The starting design was a 93-residue minibinder directed at a KTSC domain-containing protein from Verrucomicrobiota.

Target sequence: MPRQPVQSTAIAKIGYSKHRHILEIEFVNGAVYRYLDVPPAIYRGLMSAGSKAQFYDFNVKGHYRSIPIRPLQKQQVPAKNHSD

Starting binder sequence: RKYEYYRTANVILILVKKGDDLYVDVFTNDKKIFKAVAKYVAKKAKKYGVKKVIVEVLPTADESIKKSAKLHFKESKKKKLLKKYKIKYIKNQ

Computed backbone of the complex, before any changes:
């Protein structure tokens, strides 16, 4: 599944499969998650959101089964929220 | 659509049934797993009555893992486990 870079302090890349309804998110800390049974409207809302991090927290996180396909690195991983 | 998720220390497996299609996503660093995966996929393809199996080996797969996936799915097709299913591979970016 190809992933597109996006502008966000927390999210680095987003991919979507319209055939499988699978949303894939790569976070800036390197973690990658797949979310199952995500409607295309949610993906479009995420891609068009002014704050992708806020949209994710409100509409995606906790709303769909999430599968960590590249978990956080073995060592201490910096928090994915990130202020700089 | 129907979703199945299976996880061990060595593999993550996601199955998505959509109509006559069974999508199979395999995440592993262990090239030895694909014989077992192909066997499990054949069982599920039979259970669901699908016509096509679409395989994606992602995203940590190096070329040796991708070759192992293709080898074992091809052998399973020859050995009648997956013979009647069209098998397609999705290129990973």
């Amino acid at each position: 599944m190809p992933r597109q870079p996006v502008q966000s302090t927390a999210i680095a890349k987003i991919g979507y499969s319209k055939h499988r309804h699978i949303l894939e998110i790569e976070f800036v800390n390197g973690a990658v998650y797949r979310y199952l049974d995500v409607p295309p409207a949610i993906y479009r809302g995420l891609m068009s959101a002014g704050s992708k991090a806020q949209f994710y927290d409100f509409n995606v996180k906790g709303h769909y089964r999430s599968i960590p396909i590249r978990p956080l690195q073995k060592q201490q991983v910096p928090a994915k929220n990130h202020s700089d | 659509r129907k979703y199945e998720y299976y996880r061990t220390a060595n593999v993550i497996l996601i199955l998505v049934k959509k109509g006559d299609d069974l999508y199979v996503d395999v995440f592993t660093n262990d090239k030895k797993i694909f014989k077992a995966v192909a066997k499990y996929v054949a069982k599920k393809a039979k259970k669901y009555g699908v016509k096509k199996v679409i395989v994606e080996v992602l995203p940590t797969a190096d070329e040796s893992i991708k070759k192992s996936a293709k080898l074992h799915f091809k052998e399973s097709k020859k050995k009648k486990l997956l013979k009647k299913y069209k098998i397609k591979y999705i290129k990973n970016q």

The binder laid its strands across a patch of target strands and loops. Binder D25 formed salt bridges with target R20 and R34, while binder Y5, I14 and F27 covered target I67 and I69. At the binder's N-terminus, R1 and Y3 met the target segment from H19 to H21. All structures and changes in binding described here were computed, and none was checked by experiment.

## Candidate 1: I12W and V16Q

Both substitutions fell in the binder's second strand, where I12 grazed target I67, P68 and I69, and V16 rested against target R20. Predicted affinity fell sharply, and the complex could not be modelled reliably. Tryptophan may have been too bulky, or glutamine too polar, but their effects could not be separated.

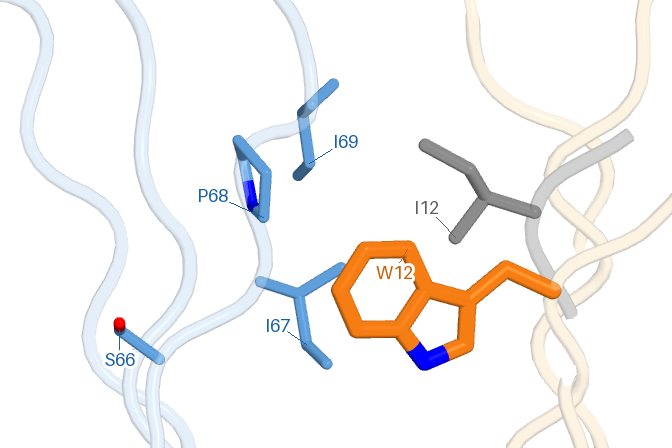
I12W is shown near target I67, P68 and I69, with the old side chain gray, the new one orange and target residues blue. These views use one predicted model apiece and draw its polar contacts as dashes; the text follows the consensus of the predictions, so the two can differ.

## Candidate 2: D25E and N92E

D25, in the binder's third strand, paired with target R20 and R34; loop residue N92 had no lasting contact. The modelled interface deteriorated severely, leaving no dependable pose. Glutamate preserves the charge at position 25, so its extra length may have misplaced the carboxylate, although N92E could also have contributed.

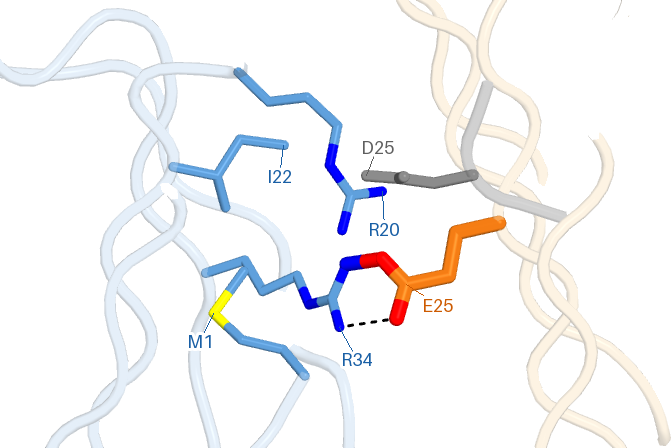
D25E is shown with target R20 and R34.

## Candidate 3: Y3M and V16R

Y3, in the binder's first strand, hydrogen-bonded to the backbone of target R20 and lay against target L36 and D37. V16 also touched that arginine. Predicted binding was greatly reduced, and the binder's placement became uncertain. Methionine lacks tyrosine's ring and hydroxyl, and an arginine beside target R20 could be repelled.

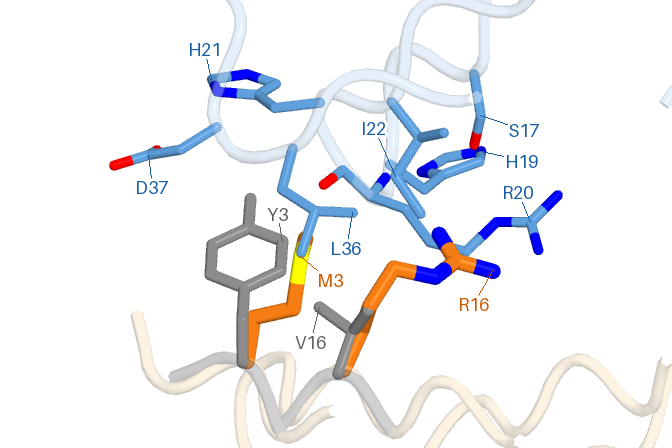
Y3M and V16R are overlaid on the earlier pose near target R20, L36 and D37.

## Candidate 4: L58Y

L58, in the binder's fourth strand, only brushed target M1 and R34. With tyrosine there, predicted affinity rose, and this candidate became the current lead.

Y58 hydrogen-bonded to target R34 and the backbone of target M1. The pose also shifted, and binder Q93 exchanged its contact with target P2 for a backbone hydrogen bond to target R3. Tyrosine's reach and hydroxyl probably suited this polar edge better than leucine did.

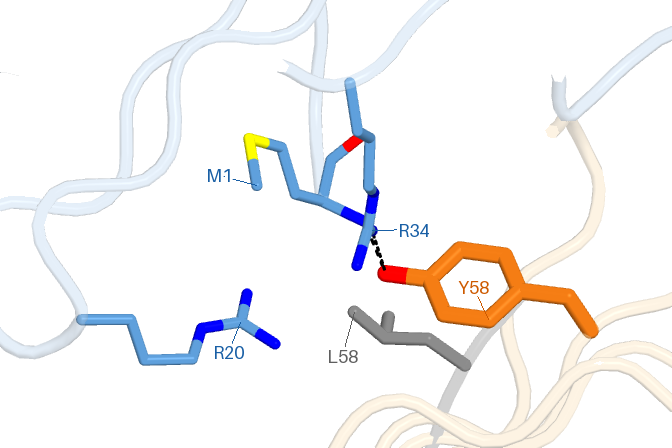
L58Y is shown with target M1, R20 and R34.

## Candidate 5: R1M, I65V and Q93L

Binder R1 lay against target R20 and H21, hydrogen-bonding to H21 and the H19 backbone. At the binder's opposite terminus, Q93 bonded through its backbone to target R3, while I65, in the second helix, had no steady contact. The modelled interface improved greatly, and all three substitutions entered the current lead.

Binder M1 retained the packing without the hydrogen bonds, and L93 kept its backbone bond while adding contact with target R70 and L72. V65 stayed out of contact. Elsewhere, binder I14 reached target R34 and binder K18 bonded to the target H19 backbone, although binder E56 lost its salt bridge to target R20. Less positive charge near that arginine and more nonpolar contact at position 93 plausibly helped, but neither was tested alone.

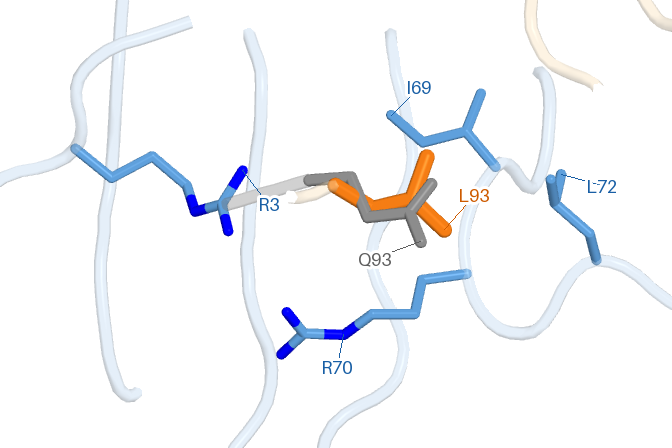
Q93L is shown with target R3, R70 and L72.

## Candidate 6: Y6F, R7E and Y48L

In the current lead, first-strand Y6 touched N81 in the target's tail, and binder R7 hydrogen-bonded to target Q75. Y48, in the binder's first helix, made no persistent contact. Predicted affinity fell steeply, and no credible pose emerged. Charge reversal at position 7 was one possible cause; changing Y48 might also have disturbed the binder's fold.

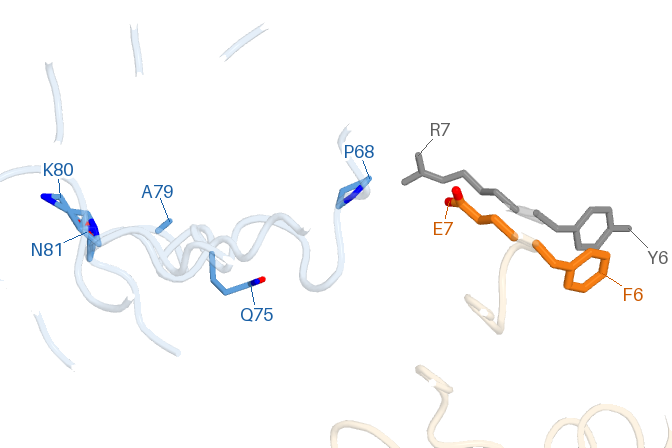
R7E and Y6F are shown near target P68, Q75 and N81.

## Candidate 7: Y58I

This substitution replaced the binder tyrosine that bonded to target R34 and the target M1 backbone. Predicted binding was strongly reduced. I58 merely skimmed target R34, and contact with target L72 passed from binder L93 to I12. Like the original leucine, isoleucine was probably too short and nonpolar for this edge.

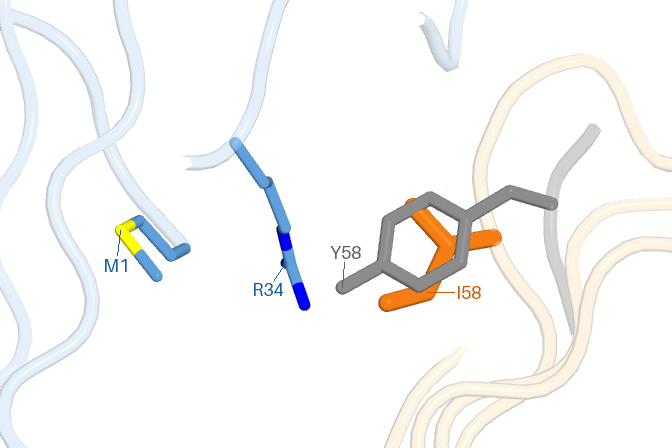
Y58I is shown beside target M1 and R34.

## Candidate 8: D25A

Alanine replaced the binder aspartate that bridged target R20 and R34. The modelled interface deteriorated drastically, with no trustworthy arrangement of the chains. Because nothing else had changed, the result implicated D25 directly: its carboxylate probably anchored the binder by compensating the neighbouring positive charges.

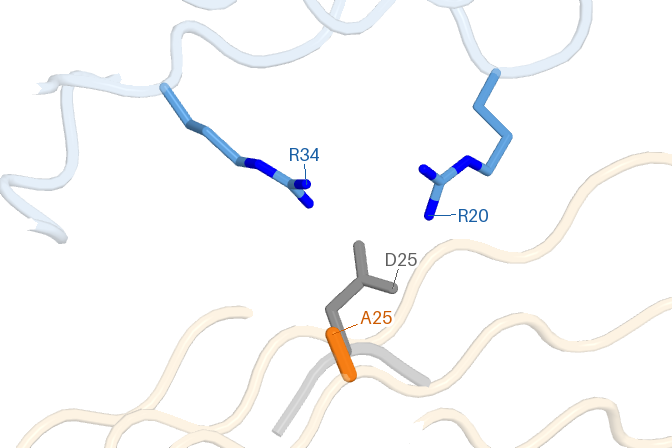
D25A is overlaid on the earlier pose beside target R20 and R34.

## Candidate 9: Y3F and E4R

Binder Y3 bonded to the target R20 backbone, touched target R20, L36, D37 and D84, and shared a backbone hydrogen bond with D84. Its neighbour E4 lay against target S83. Predicted affinity fell heavily, and the pose was unresolved. Phenylalanine keeps the ring, so the missing hydroxyl may have mattered, but so might added positive charge near an arginine-rich surface.

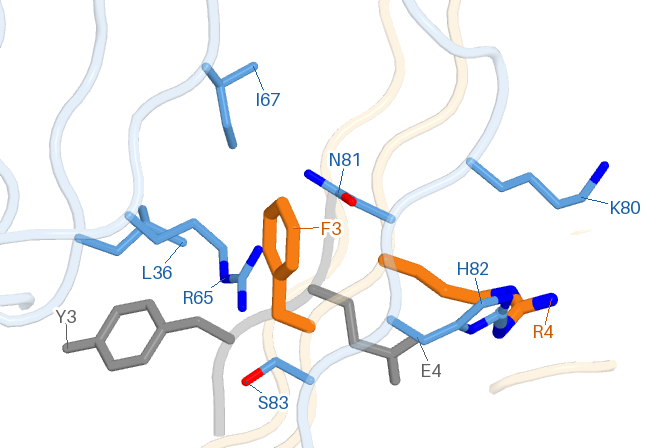
Y3F and E4R are shown near target L36, R65 and S83.

## Candidate 10: Y3G, R7L and Y58M

These substitutions replaced the binder's hydrogen-bonding partners for target R20 (Y3), Q75 (R7), and M1 and R34 (Y58). Predicted binding was severely reduced, and no convincing complex formed. None of the new side chains could readily supply those bonds, and glycine may also have loosened the first strand.

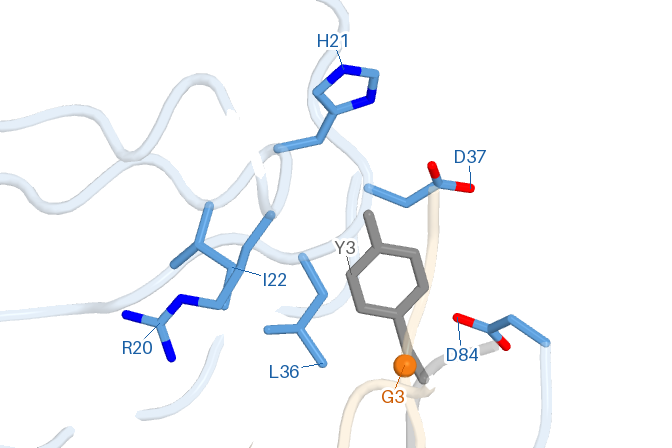
Y3G is overlaid on the earlier pose near target R20, L36 and D37.

## Candidate 11: T28Q

T28, in the binder's third strand, had only glancing contact with target L72. Predicted binding was essentially unchanged, and the current lead kept threonine. Q28 was equally marginal, while binder I12 picked up target L72 and binder L93 traded it for target I69. Position 28 seemed too peripheral for this exchange to matter.

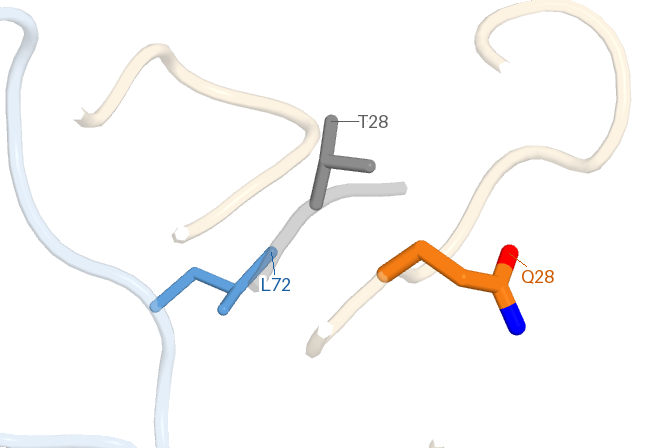
T28Q is shown next to target L72.

## Candidate 12: Y23M and Y48W

Third-strand Y23 rested against target H19 and R20, whereas binder Y48 had no regular target partner. The modelled interface deteriorated badly, and the docking became unreliable. A flat ring may have supported histidine and arginine better than flexible methionine could, although tryptophan might instead have strained the binder's helix.

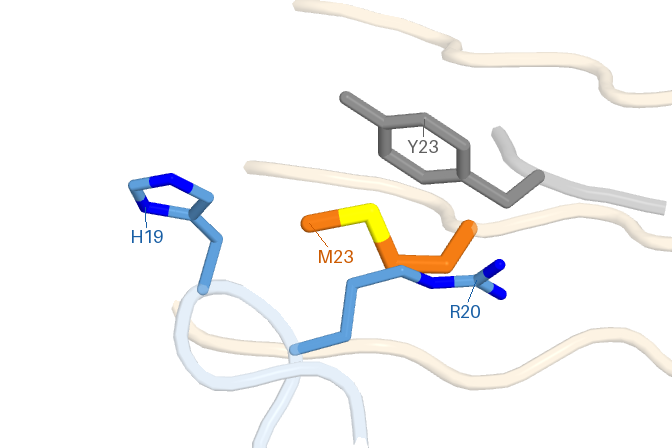
Y23M is shown with target H19 and R20.

## Candidate 13: Y5H and Y48M

First-strand Y5 hydrogen-bonded to target R65 and lay against target R65, I67 and H82. Helical Y48 remained without a stable contact. Predicted affinity fell a long way, with no well-defined pose. Smaller, more polar histidine may have covered target I67 poorly. However, every candidate altering Y48 had also fared badly, so a structural role for it remained possible.

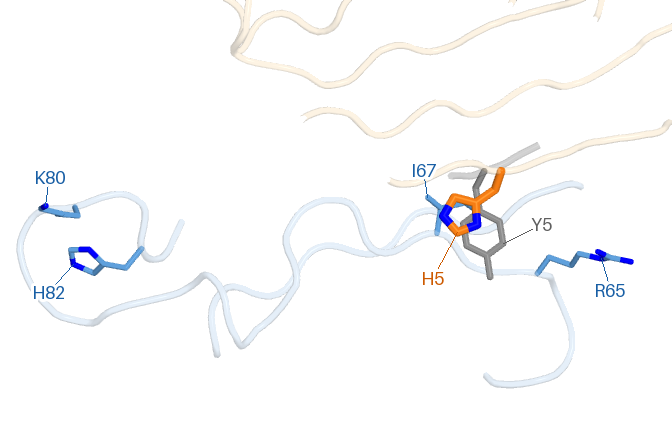
Y5H is shown near target R65, I67 and H82.

## Candidate 14: Y3D, Y6D and R7E

Acidic residues replaced first-strand Y3, which spanned target R20, L36, D37 and D84; Y6, which touched target N81; and R7, which bonded to target Q75. Predicted binding was greatly reduced, and the binder found no secure position. Despite the target's many arginines, negative charge apparently could not replace the lost contacts, and D3 may have been repelled by target D37.

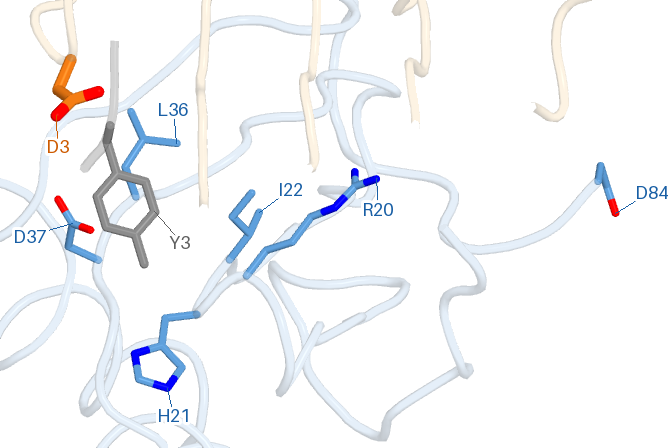
Y3D is shown near target R20, L36, D37 and D84.

## Candidate 15: I12L and K18I

In the binder's second strand, I12 lightly touched target I67, P68, I69 and L72, and K18 bonded to the target H19 backbone. Predicted affinity rose, making this pair part of the current lead.

L12 settled against target I67, I18 lay against target H19 and R20, and binder Y23 gained a hydrogen bond to H19. Closer nonpolar packing and removal of a positive charge near target R20 may both have helped. Binder L93 lost target L72, and binder Y58 lost its hydrogen bonds, suggesting that those bonds were not indispensable.

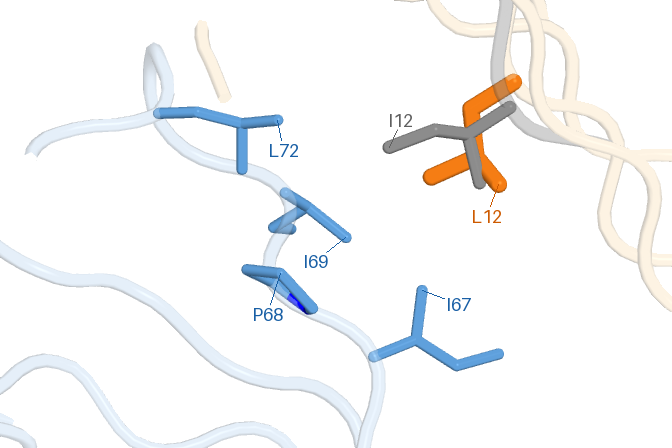
I12L is shown with target I67, P68, I69 and L72.

## Candidate 16: M1L, L12F and F27Q

Binder M1 contacted target R20 and H21, L12 contacted target I67, and third-strand F27 covered target R34 and I69. The modelled interface deteriorated sharply, and no pose could be trusted. Glutamine removed a broad nonpolar face, while phenylalanine, like tryptophan earlier, may have crowded position 12. The share due to M1L was unknown.

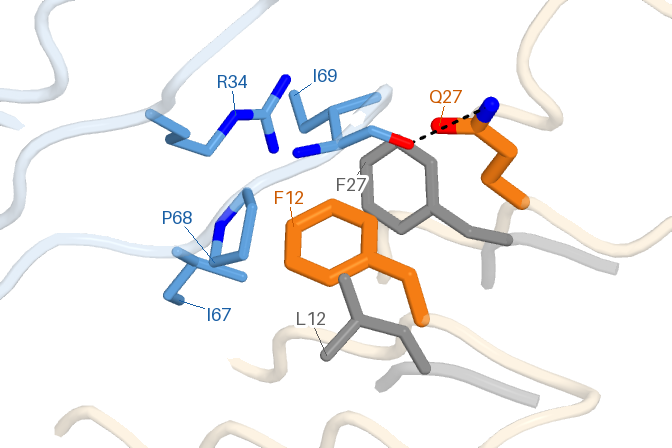
F27Q and L12F are shown near target R34, I67 and I69.

## Candidate 17: I14L and V16M

Second-strand I14 sat against target R34 and I67, while binder V16 now only skirted target R20 and I22. Predicted binding was reduced, and the current lead stood.

M16 made fuller contact with target R20 and I22, but L14 left its partners for target L36. Binder Y3 gained target R65 while losing target D37 and its bond to the R20 backbone; binder Y58 regained its bond to target R34. The altered shapes probably displaced contacts worth more than those they created.

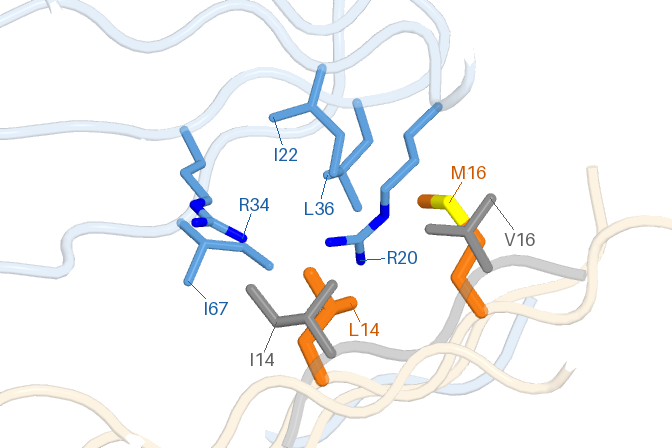
I14L and V16M are shown with target R20, I22, R34, L36 and I67.

## Candidate 18: M1S

Serine replaced the binder's terminal methionine, which lay along target R20 and H21. Predicted affinity fell steeply. S1 lost those contacts and only grazed target D37. Both arginine and methionine had packed here, suggesting that serine lacked the necessary length.

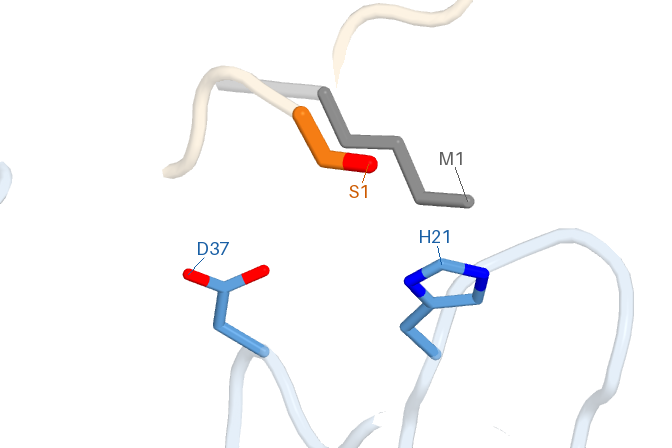
M1S is shown near target H21 and D37, with the old binder overlaid on the new pose.

## The final design and the target's preferences

Candidate 15 was the best overall, carrying R1M, I12L, K18I, L58Y, I65V and Q93L. Its interface was modelled with confidence, and its predicted binding was greatly improved over the start.

Final binder sequence: MKYEYYRTANVLLILVKIGDDLYVDVFTNDKKIFKAVAKYVAKKAKKYGVKKVIVEVYPTADESVKKSAKLHFKESKKKKLLKKYKIKYIKNL

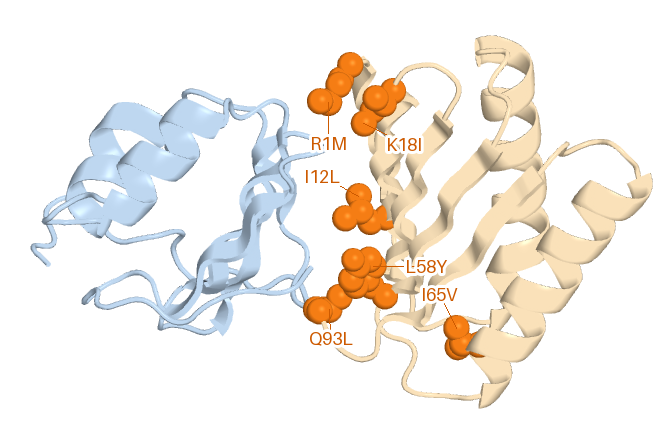
The final complex is shown with the target pale blue, the binder pale orange and side chains that differ from the start as orange spheres.

The predictions favored an aspartate at binder position 25, paired with target R20 and R34 and surrounded by aromatic and aliphatic side chains. Binder M1, I18 and Y23 covered the target's H19 to H21 segment, and Y3 bonded to its backbone. Binder Y5, L12, I14 and F27 covered target I67 and I69, with R7 bonding to the target P68 backbone and L93 resting against target R70. Tyrosine was preferred at position 58, although it had no steady contact in the final model.

Single substitutions argued most clearly against removing the charge at binder position 25, using a very short side chain at position 1, or placing a branched aliphatic residue at 58. Combined substitutions argued more tentatively against aromatic bulk at 12, longer side chains at 16, and replacing Y3, Y5, R7, I14, Y23, F27 or Y48. Overall, the models favored a precisely placed negative charge with closely fitted nonpolar packing around it.